Substitutions in a minibinder against an MBL fold metallo-hydrolase

The target is an MBL fold metallo-hydrolase from Gammaproteobacteria.

Target sequence: MTHSLSIDVFNPGPASIFPVSSVLISGEREAVLIDAQFQRNDAEALVEKIKAGGRKLTTIYISHSDPDYYFGLDTLHTAFPEAKIIASAPTVAAIEATKEIKLAYWGPQLKDNVPKAILVPEVLDGDRFELEGHTLQIIGLDGATPARSLVWIDSLKAVVGGFLYKRINMCGLRTQQH

Starting binder sequence: MKKLKKKIKRKIIKIIEKIFEPLKFPLIKLINELEDKSPNDGEAKEMIQEIKQLLSYVRVKKEEMIEEVENA

Structure prediction before any mutation:
Amino acid sequence: MTHSLSIDVFNPGPASIFPVSSVLISGEREAVLIDAQFQRNDAEALVEKIKAGGRKLTTIYISHSDPDYYFGLDTLHTAFPEAKIIASAPTVAAIEATKEIKLAYWGPQLKDNVPKAILVPEVLDGDRFELEGHTLQIIGLDGATPARSLVWIDSLKAVVGGFLYKRINMCGLRTQQH
Amino acid sequence: MKKLKKKIKRKIIKIIEKIFEPLKFPLIKLINELEDKSPNDGEAKEMIQEIKQLLSYVRVKKEEMIEEVENA
Repeated sequence: MTHSLSIDVFNPGPASIFPVSSVLISGEREAVLIDAQFQRNDAEALVEKIKAGGRKLTTIYISHSDPDYYFGLDTLHTAFPEAKIIASAPTVAAIEATKEIKLAYWGPQLKDNVPKAILVPEVLDGDRFELEGHTLQIIGLDGATPARSLVWIDSLKAVVGGFLYKRINMCGLRTQQH
Repeated sequence: MKKLKKKIKRKIIKIIEKIFEPLKFPLIKLINELEDKSPNDGEAKEMIQEIKQLLSYVRVKKEEMIEEVENA
């Protein structure tokens, strides 16, 4: 019998100039993070939240190629060097193609909160990975914008990513068709 | 027919992005200017919070619209 997963949406506090959301999915002993924040200070606060939860962070999944989702990876990797950092192939390709332009564009506005380095995720092989026996399935890879994806958590009937989190009831089943 | 539907969806999503993306930089720049020039001004702090709420609304709304198009 597997334990139920829990979902915590991380929203930065008032010190953030451009608050973005990340989603922490926790099992009994392990956790997965969806999206890694934009500003370094917000990523640092997320690190403290993950540490306080006491679970081993095994995976960071990046759902979208905008800096809003991945600039904080440097901070997270420094704190959790054993966590795998993954994204879809189109997301990785888009990050590689734009990372220097985006850093130059946003750096002056981020000031001291610009990332110290830009980390690019590794390509996820396939369309799913696991957290303590629960499948986290990547959806949207065959859609119109494959550099954008969502994560379906079947055991919770929930979808997360792209700053969205919703649990699916009967009305929500239509949003999961592919 | 799925290829044509996908191409139309991509065009619509690009339009949505063109509507919403240009708002981010000037609003963030304004937040920084207010923080720099008026760091202890209560009215400026309230304005900054309203701008942050607008940014959050814009981000959520954009992503909801894009998901609607993907699932249409």

Every structure here is computed, and every binding outcome is a prediction drawn from the modeled interface, not a measurement.

Round 1 changes glutamate 70 to valine, near the end of the binder's second helix. Per the model, this probably lowers affinity for the target. Glu70 lies against the target's Gly143 and Ala144, and hydrogen bonds to the backbone of Ala144 and to both the backbone and side chain of Thr145. The variant cannot be placed reliably, so its contacts are unknown, but a valine side chain cannot hydrogen bond, which is a likely cause. The starting design remains the incumbent, meaning the best design so far.

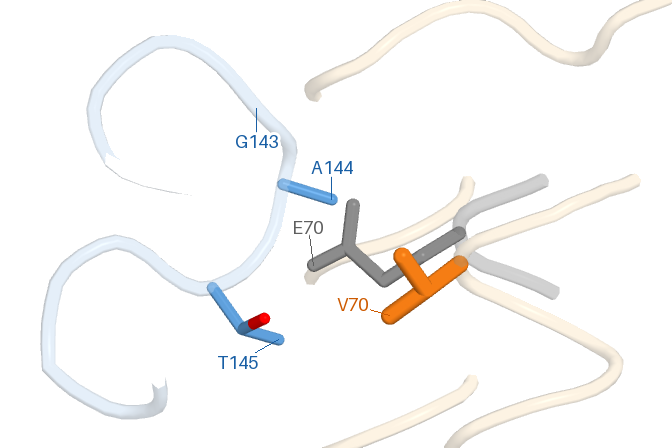
Glutamate 70 to valine beside Gly143, Ala144 and Thr145, with the old side chain gray, the new one orange and target residues blue. In every panel, a dashed line is a polar contact in that particular model; some don't hold up in repeat predictions, and the text doesn't count them.

Round 2 changes isoleucine 28 to valine and glutamate 35 to lysine, both in the first helix. With these, the binder's predicted hold on the target tightens. Val28 keeps the isoleucine's contacts with the target's Phe18 and Trp106 and adds Ile17. Lys35 also rests against Ile17, which the glutamate only grazed. A smaller branched side chain may settle better into this hydrophobic patch, and lysine's long hydrocarbon stem may help cover it, but the credit cannot be divided. Both substitutions are carried forward.

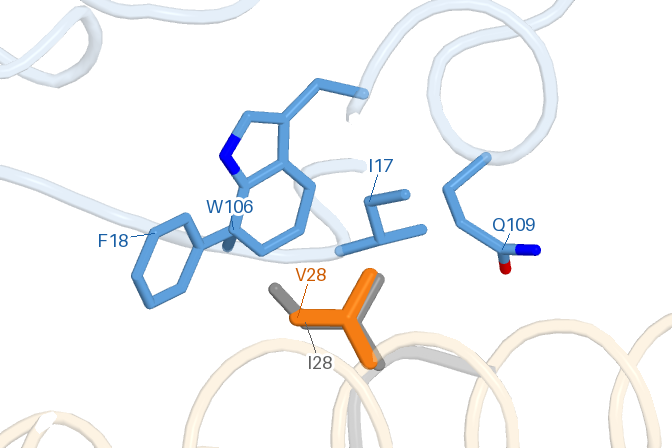
Isoleucine 28 to valine, with the target's Ile17, Phe18, Trp106 and Gln109.

Round 3 changes proline 22 to lysine in the first helix. In this variant, predicted recognition of the target is better. Neither residue makes a lasting contact, so the effect looks indirect. The binder's neighboring Glu21 gains a salt bridge to the target's Lys102 and a contact with Tyr105, and binder Lys35 gains a hydrogen bond to the backbone of Ala15. Binder Arg59 meanwhile lets go of Phe18 and Val20. Proline interrupts helical hydrogen bonding, so removing it may let the helix present Glu21 better. Lys22 joins the incumbent.

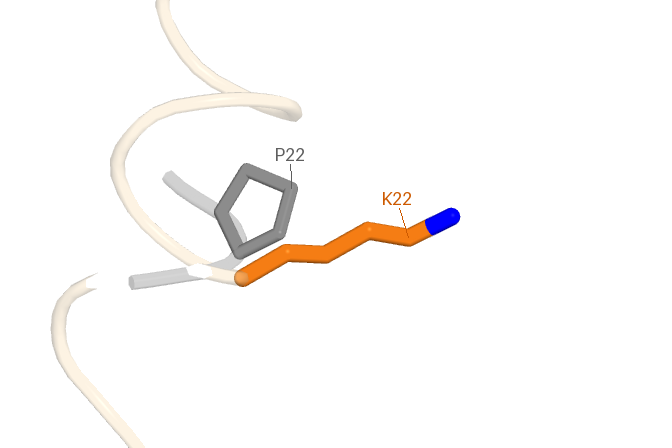
Proline 22 to lysine, with no target residue near enough to draw.

Round 4 changes leucine 55 to glutamine and arginine 59 to phenylalanine, in the second helix. The predicted binding verdict: much worse. In the incumbent, Leu55 sits against the target's Phe18 and Pro19, while Arg59 hydrogen bonds to the Pro19 backbone and leans on Phe163. The model finds no dependable arrangement for the variant. The pair makes a hydrophobic contact polar and removes a hydrogen bond donor, and either could be responsible. Neither is kept.

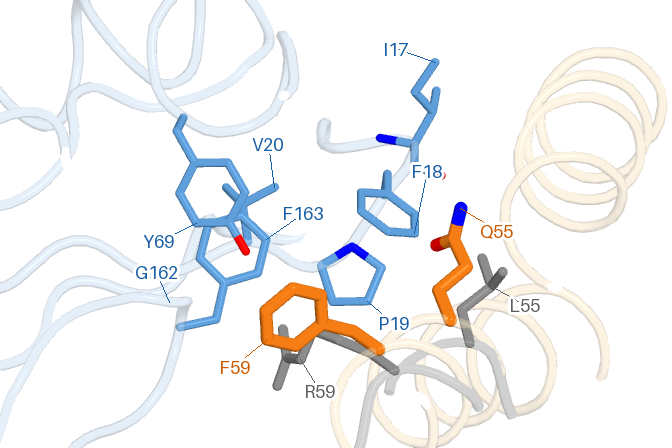
Leucine 55 to glutamine and arginine 59 to phenylalanine, overlaid on the earlier pose, with target residues including Phe18, Pro19 and Phe163.

Round 5 combines lysine 7 to alanine, in the first helix, with glutamate 70 to valine. The predicted outcome is a loss of binding. Position 7 has no regular contact either way. Val70 only brushes the target's Thr145, and the glutamate's hydrogen bonds are gone. Binder Arg10 also loses its bond to the Ala144 backbone, and Lys35 its bonds to the backbone of Ala15 and Ser16. A new contact between binder Ile13 and Ala144 apparently does not compensate, and the incumbent stands.

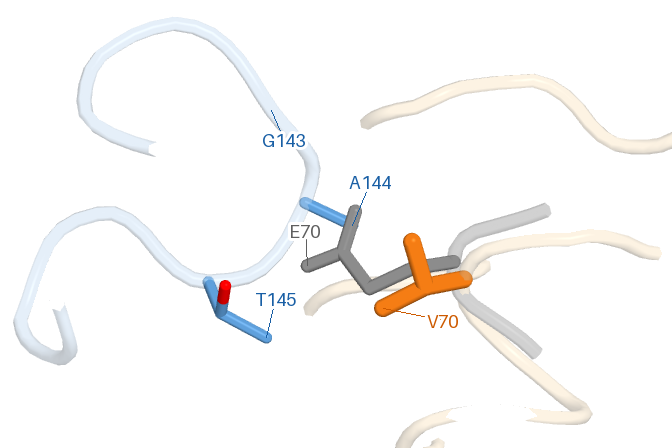
Glutamate 70 to valine, with the target's Gly143, Ala144 and Thr145.

Round 6 tries glutamate 70 to valine alone on the current incumbent. The model says it probably lowers affinity. Val70 again just skims the target's Thr145, and the binder's Arg10 and Lys35 lose the same backbone bonds. The valine is therefore enough to produce those losses without the alanine at position 7. Glu70 stays.

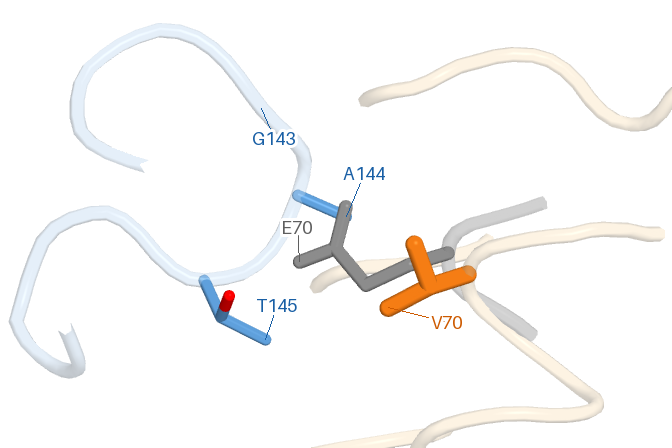
Glutamate 70 to valine, shown against Gly143, Ala144 and Thr145 of the target.

Round 7 changes lysine 52 to asparagine in the second helix. With it, the modeled hold on the target loosens. Lys52 hydrogen bonds to the backbone of the target's Pro14 and Ser16, whereas Asn52 makes only glancing contact with those residues, Ile17 and Pro19. Binder Lys35 loses its bond to Ser16 too. Asparagine can donate hydrogen bonds, but it is probably too short to reach this loop's carbonyls. The lysine is retained.

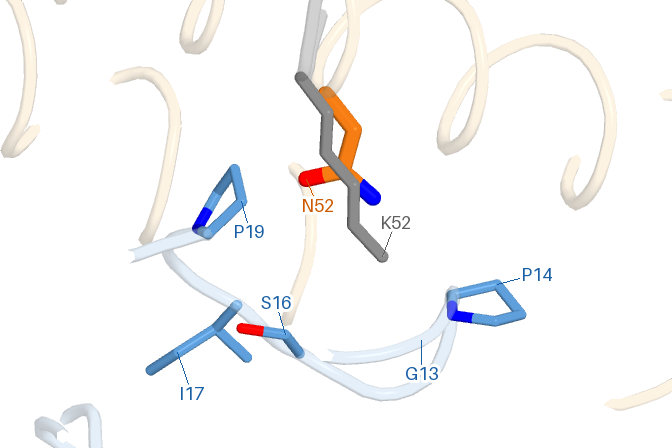
Lysine 52 to asparagine, with the target's Gly13, Pro14, Ser16, Ile17 and Pro19.

Round 8 changes glutamate 70 to methionine. Predicted recognition of the target is poorer in this variant. Met70 is long enough to lie against the target's Ala144 but makes none of the glutamate's hydrogen bonds. Elsewhere, binder Glu17 gains a hydrogen bond to His64 and Arg59 touches Val20, while Lys35 loses Ser16 and Leu55 loses Pro19. Taken with valine, this suggests that position 70 needs a polar tip as well as reach. The incumbent is unchanged.

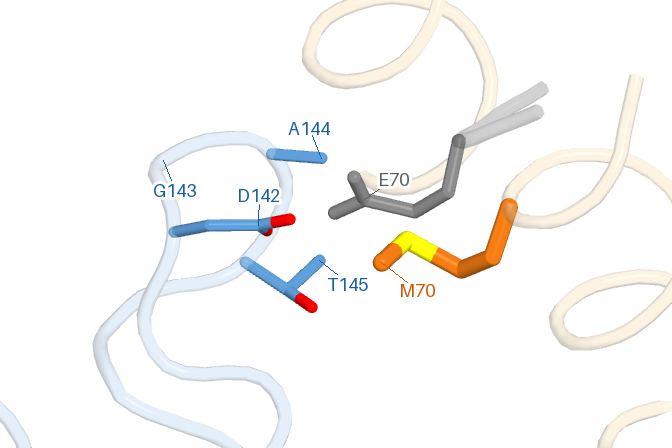
Glutamate 70 to methionine, with the target's Asp142, Gly143, Ala144 and Thr145.

Round 9 changes glutamate 17 to methionine in the first helix. The model's verdict is that binding worsens. Glu17 forms a salt bridge with the target's Arg148, while Met17 hardly meets Arg148 or Asp66. Binder Lys62 picks up a salt bridge to Asp66, but Lys35 again loses Ser16 and Leu55 loses Pro19. A neutral, oily side chain seems to have little to offer between these charged residues, and Glu17 stays.

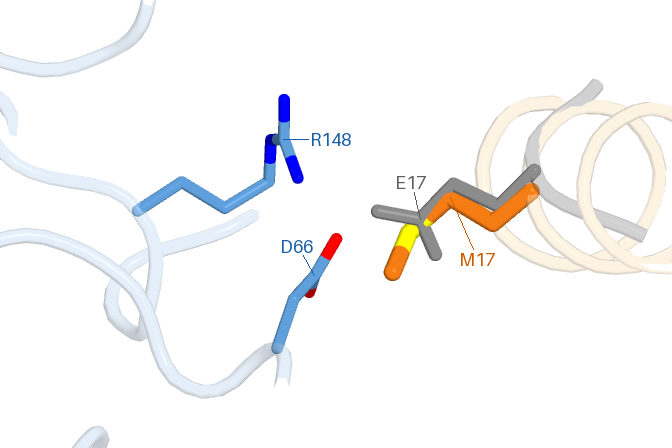
Glutamate 17 to methionine, with the target's Asp66 and Arg148.

Round 10 changes serine 56 to lysine and valine 60 to aspartate, both in the second helix. The outcome is a large predicted gain in binding. Position 56 only grazes the target's Pro19 before and after, and position 60 stays off the interface. Binder Lys62 gains a salt bridge to Asp66, and Arg59 now rests on Pro19. Against that, binder Glu17 comes close to the like-charged Asp66, Leu55 leaves Phe18, and Lys35 and Glu70 lose their bonds to the backbone of Ser16 and Thr145, respectively.

These mixed changes do not explain so large a gain. Lys56 and Asp60 are about a helical turn apart and might steady the helix by pairing with each other, but that is conjecture, and neither is tested alone. Both enter the incumbent.

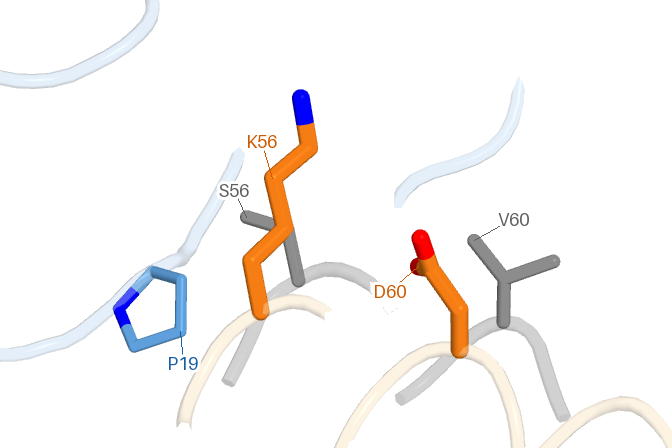
Serine 56 to lysine and valine 60 to aspartate, with the target's Pro19.

Round 11 tries leucine 55 to glutamine alone. Per the model, affinity probably falls. Leu55 touches the target's Pro19. Gln55 keeps that contact, adds Phe18 and hydrogen bonds to the Ile17 backbone. However, binder Arg59 shifts from Pro19 to Phe18, and binder Ile31 loses Ile17. More contacts need not make a better interface: stripping water from an amide beside hydrophobic residues may cost more than the new bond repays. Leu55 stays.

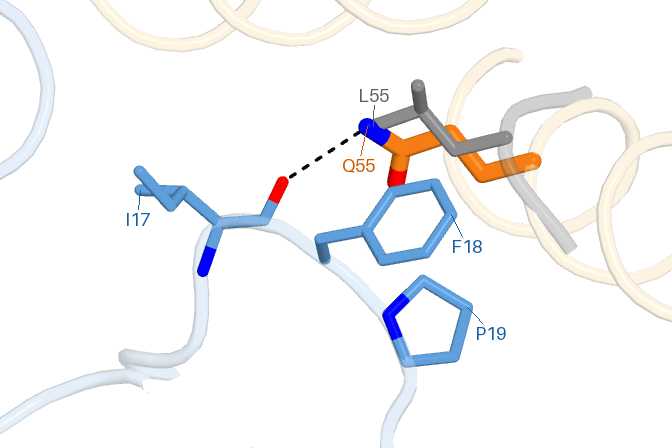
Leucine 55 to glutamine, with the target's Ile17, Phe18 and Pro19.

Round 12 changes arginine 59 to leucine. With this substitution, the predicted hold loosens sharply. Arg59 lies along the target's Pro19 and Phe163 and hydrogen bonds to the Pro19 backbone, and the variant has no trustworthy placement. Leucine keeps the hydrophobic character of arginine's stem but lacks its length and its donor groups, which the site probably needs. That also fits round 4, where phenylalanine occupies this position. The substitution is dropped.

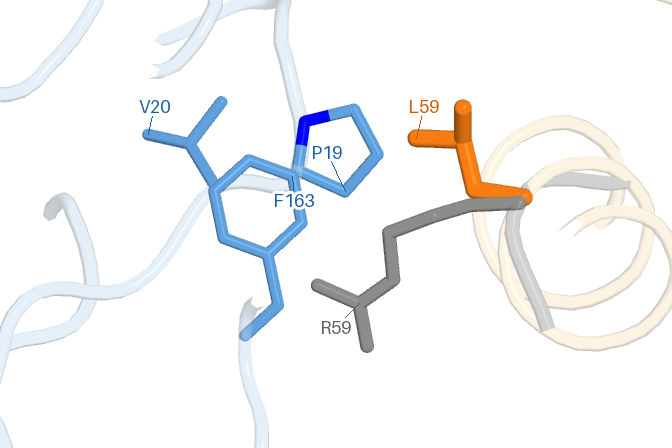
Arginine 59 to leucine, overlaid on the earlier pose, with the target's Pro19, Val20 and Phe163.

Round 13 changes leucine 55 to lysine. In this variant, modeled recognition is far poorer. Leucine's contact with the target's Pro19 has no counterpart to inspect, because the model cannot settle on a bound position. If a neutral amide is uncomfortable beside this hydrophobic loop, a full charge would plausibly be more so. The incumbent holds.

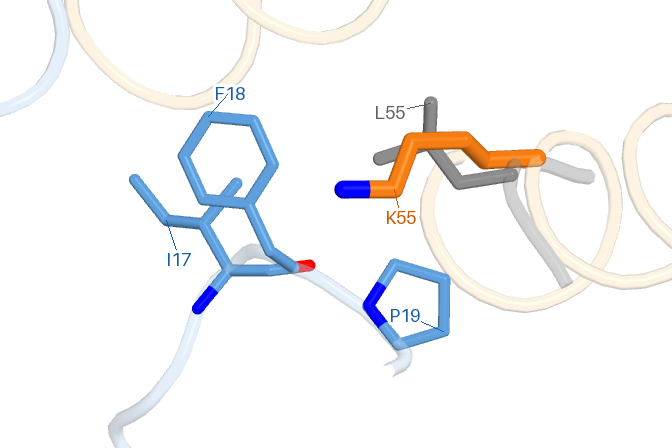
Leucine 55 to lysine, overlaid on the earlier pose, with the target's Ile17, Phe18 and Pro19.

Round 14 pairs aspartate 41 to serine, in the binder's connecting loop, with leucine 55 to glutamine. The computed verdict on binding: worsened. Position 41 makes no consistent contact with either side chain. Gln55 again bonds to the target's Ile17 backbone and touches Phe18 and Pro19, and binder Arg59 again trades Pro19 for Phe18. This resembles glutamine alone, with no sign of rescue by the serine, and neither is adopted.

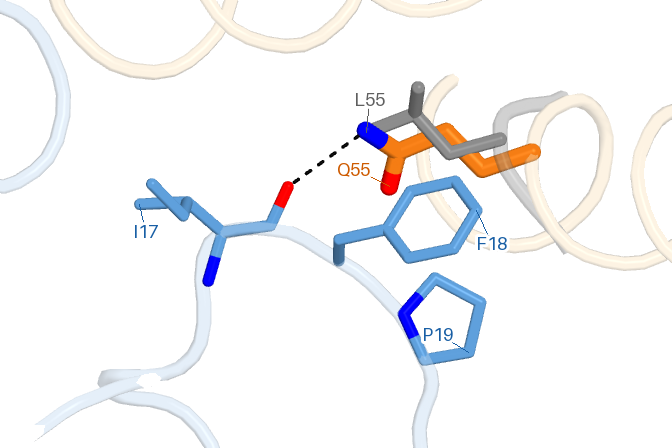
Leucine 55 to glutamine, shown against Ile17, Phe18 and Pro19 of the target.

Round 15 changes glutamine 53 to glutamate in the second helix. The result is a predicted loss of binding. Neither side chain engages the target, yet the interface shifts. The binder's Phe20, Leu55 and Arg59 all gain contact with the target's Phe18, while Arg59 leaves Pro19 and Lys62 loses its salt bridge to Asp66. Those losses may matter, but the contacts do not show how the added charge causes them. Gln53 stays.

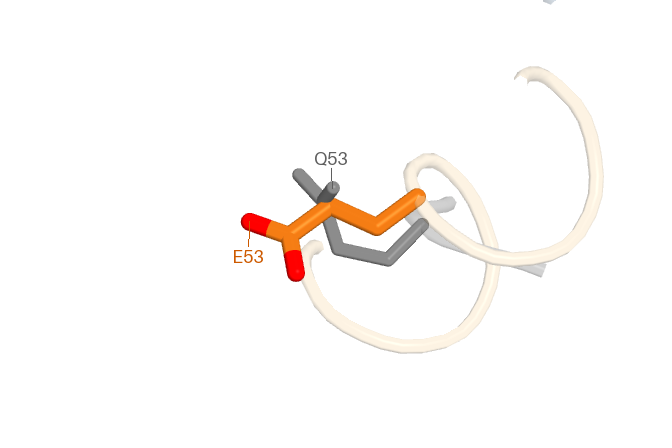
Glutamine 53 to glutamate, with no target residue within drawing range.

Round 16 combines proline 26 to aspartate, in the first helix, with leucine 55 to glutamine. According to the model, affinity probably drops a great deal. Pro26 has no persistent contact, Leu55 touches the target's Pro19, and the variant cannot be positioned with confidence. Glutamine alone is less damaging, so the aspartate seems to add to the harm, at least in this pairing. Replacing a helical proline is evidently no guarantee of a gain. Both are discarded.

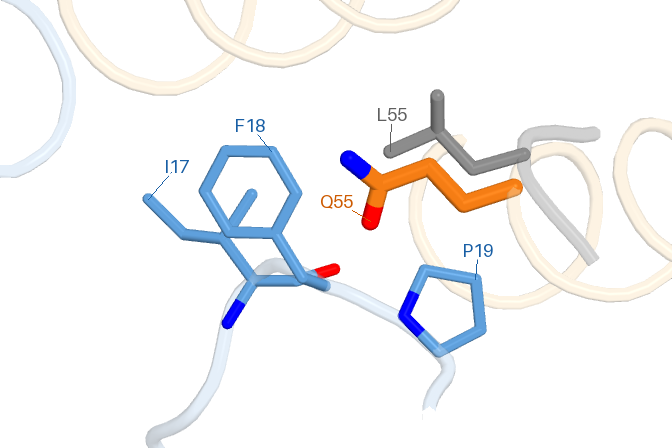
Leucine 55 to glutamine, overlaid on the earlier pose, with the target's Ile17, Phe18 and Pro19.

Round 17 changes glutamate 21 to asparagine in the first helix. With it, the predicted hold becomes much looser. Glu21 forms a salt bridge with the target's Lys102, lies against Tyr105 and Trp106, and hydrogen bonds to Trp106. The shorter, neutral Asn21 maintains none of this, which suggests that charge, reach or both are needed. Binder Arg59 also slips off Pro19, and Lys62 loses Asp66. The glutamate is kept.

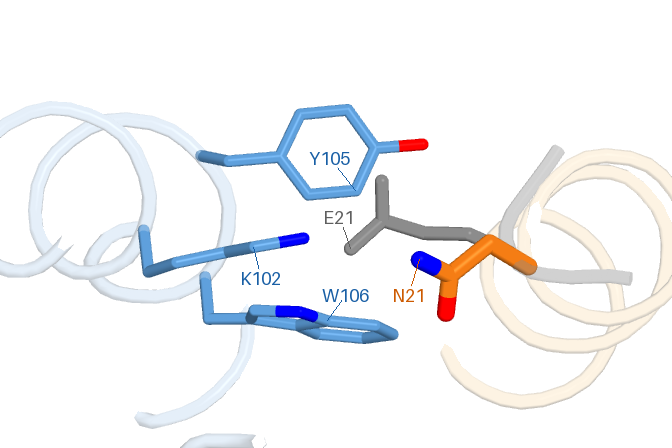
Glutamate 21 to asparagine, with the target's Lys102, Tyr105 and Trp106.

The best design overall is the incumbent from round 10. It carries proline 22 to lysine, isoleucine 28 to valine, glutamate 35 to lysine, serine 56 to lysine and valine 60 to aspartate. Its interface is modeled with confidence, and it is predicted to bind far better than the start.

Final binder sequence: MKKLKKKIKRKIIKIIEKIFEKLKFPLVKLINELKDKSPNDGEAKEMIQEIKQLLKYVRDKKEEMIEEVENA

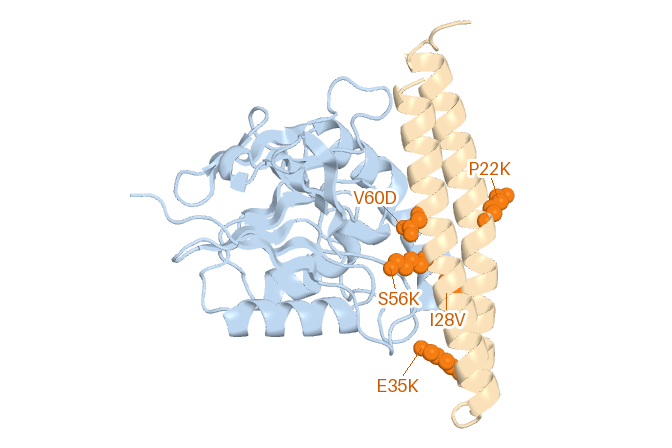
The whole final complex, with the target pale blue, the binder pale orange and the side chains that differ from the start as orange spheres.

For this target, the predictions favor hydrophobic contacts bordered by long polar side chains. On the binder's first helix, Val28 meets the target's Ile17, Phe18 and Trp106, and Glu21 and Glu17 supply negative charge for Lys102 and Arg148. Binder Phe25 against Tyr105 and Trp106, and Lys24 paired with Asp68, also persist from the start, though no round tests them.

On the second helix, the predictions favor leucine at 55 beside the target's Pro19, and side chains that can reach exposed loop backbone: Lys52 for Pro14 and Ser16, Arg59 for Pro19, and Glu70 for Ala144. They also favor Lys22 and the Lys56 and Asp60 pair, despite little or no direct contact, and Lys35 as introduced alongside Val28. They argue against hydrophobic replacements at 17, 59 and 70, asparagine at 21 or 52, polar or charged residues at 55, and glutamate at 53.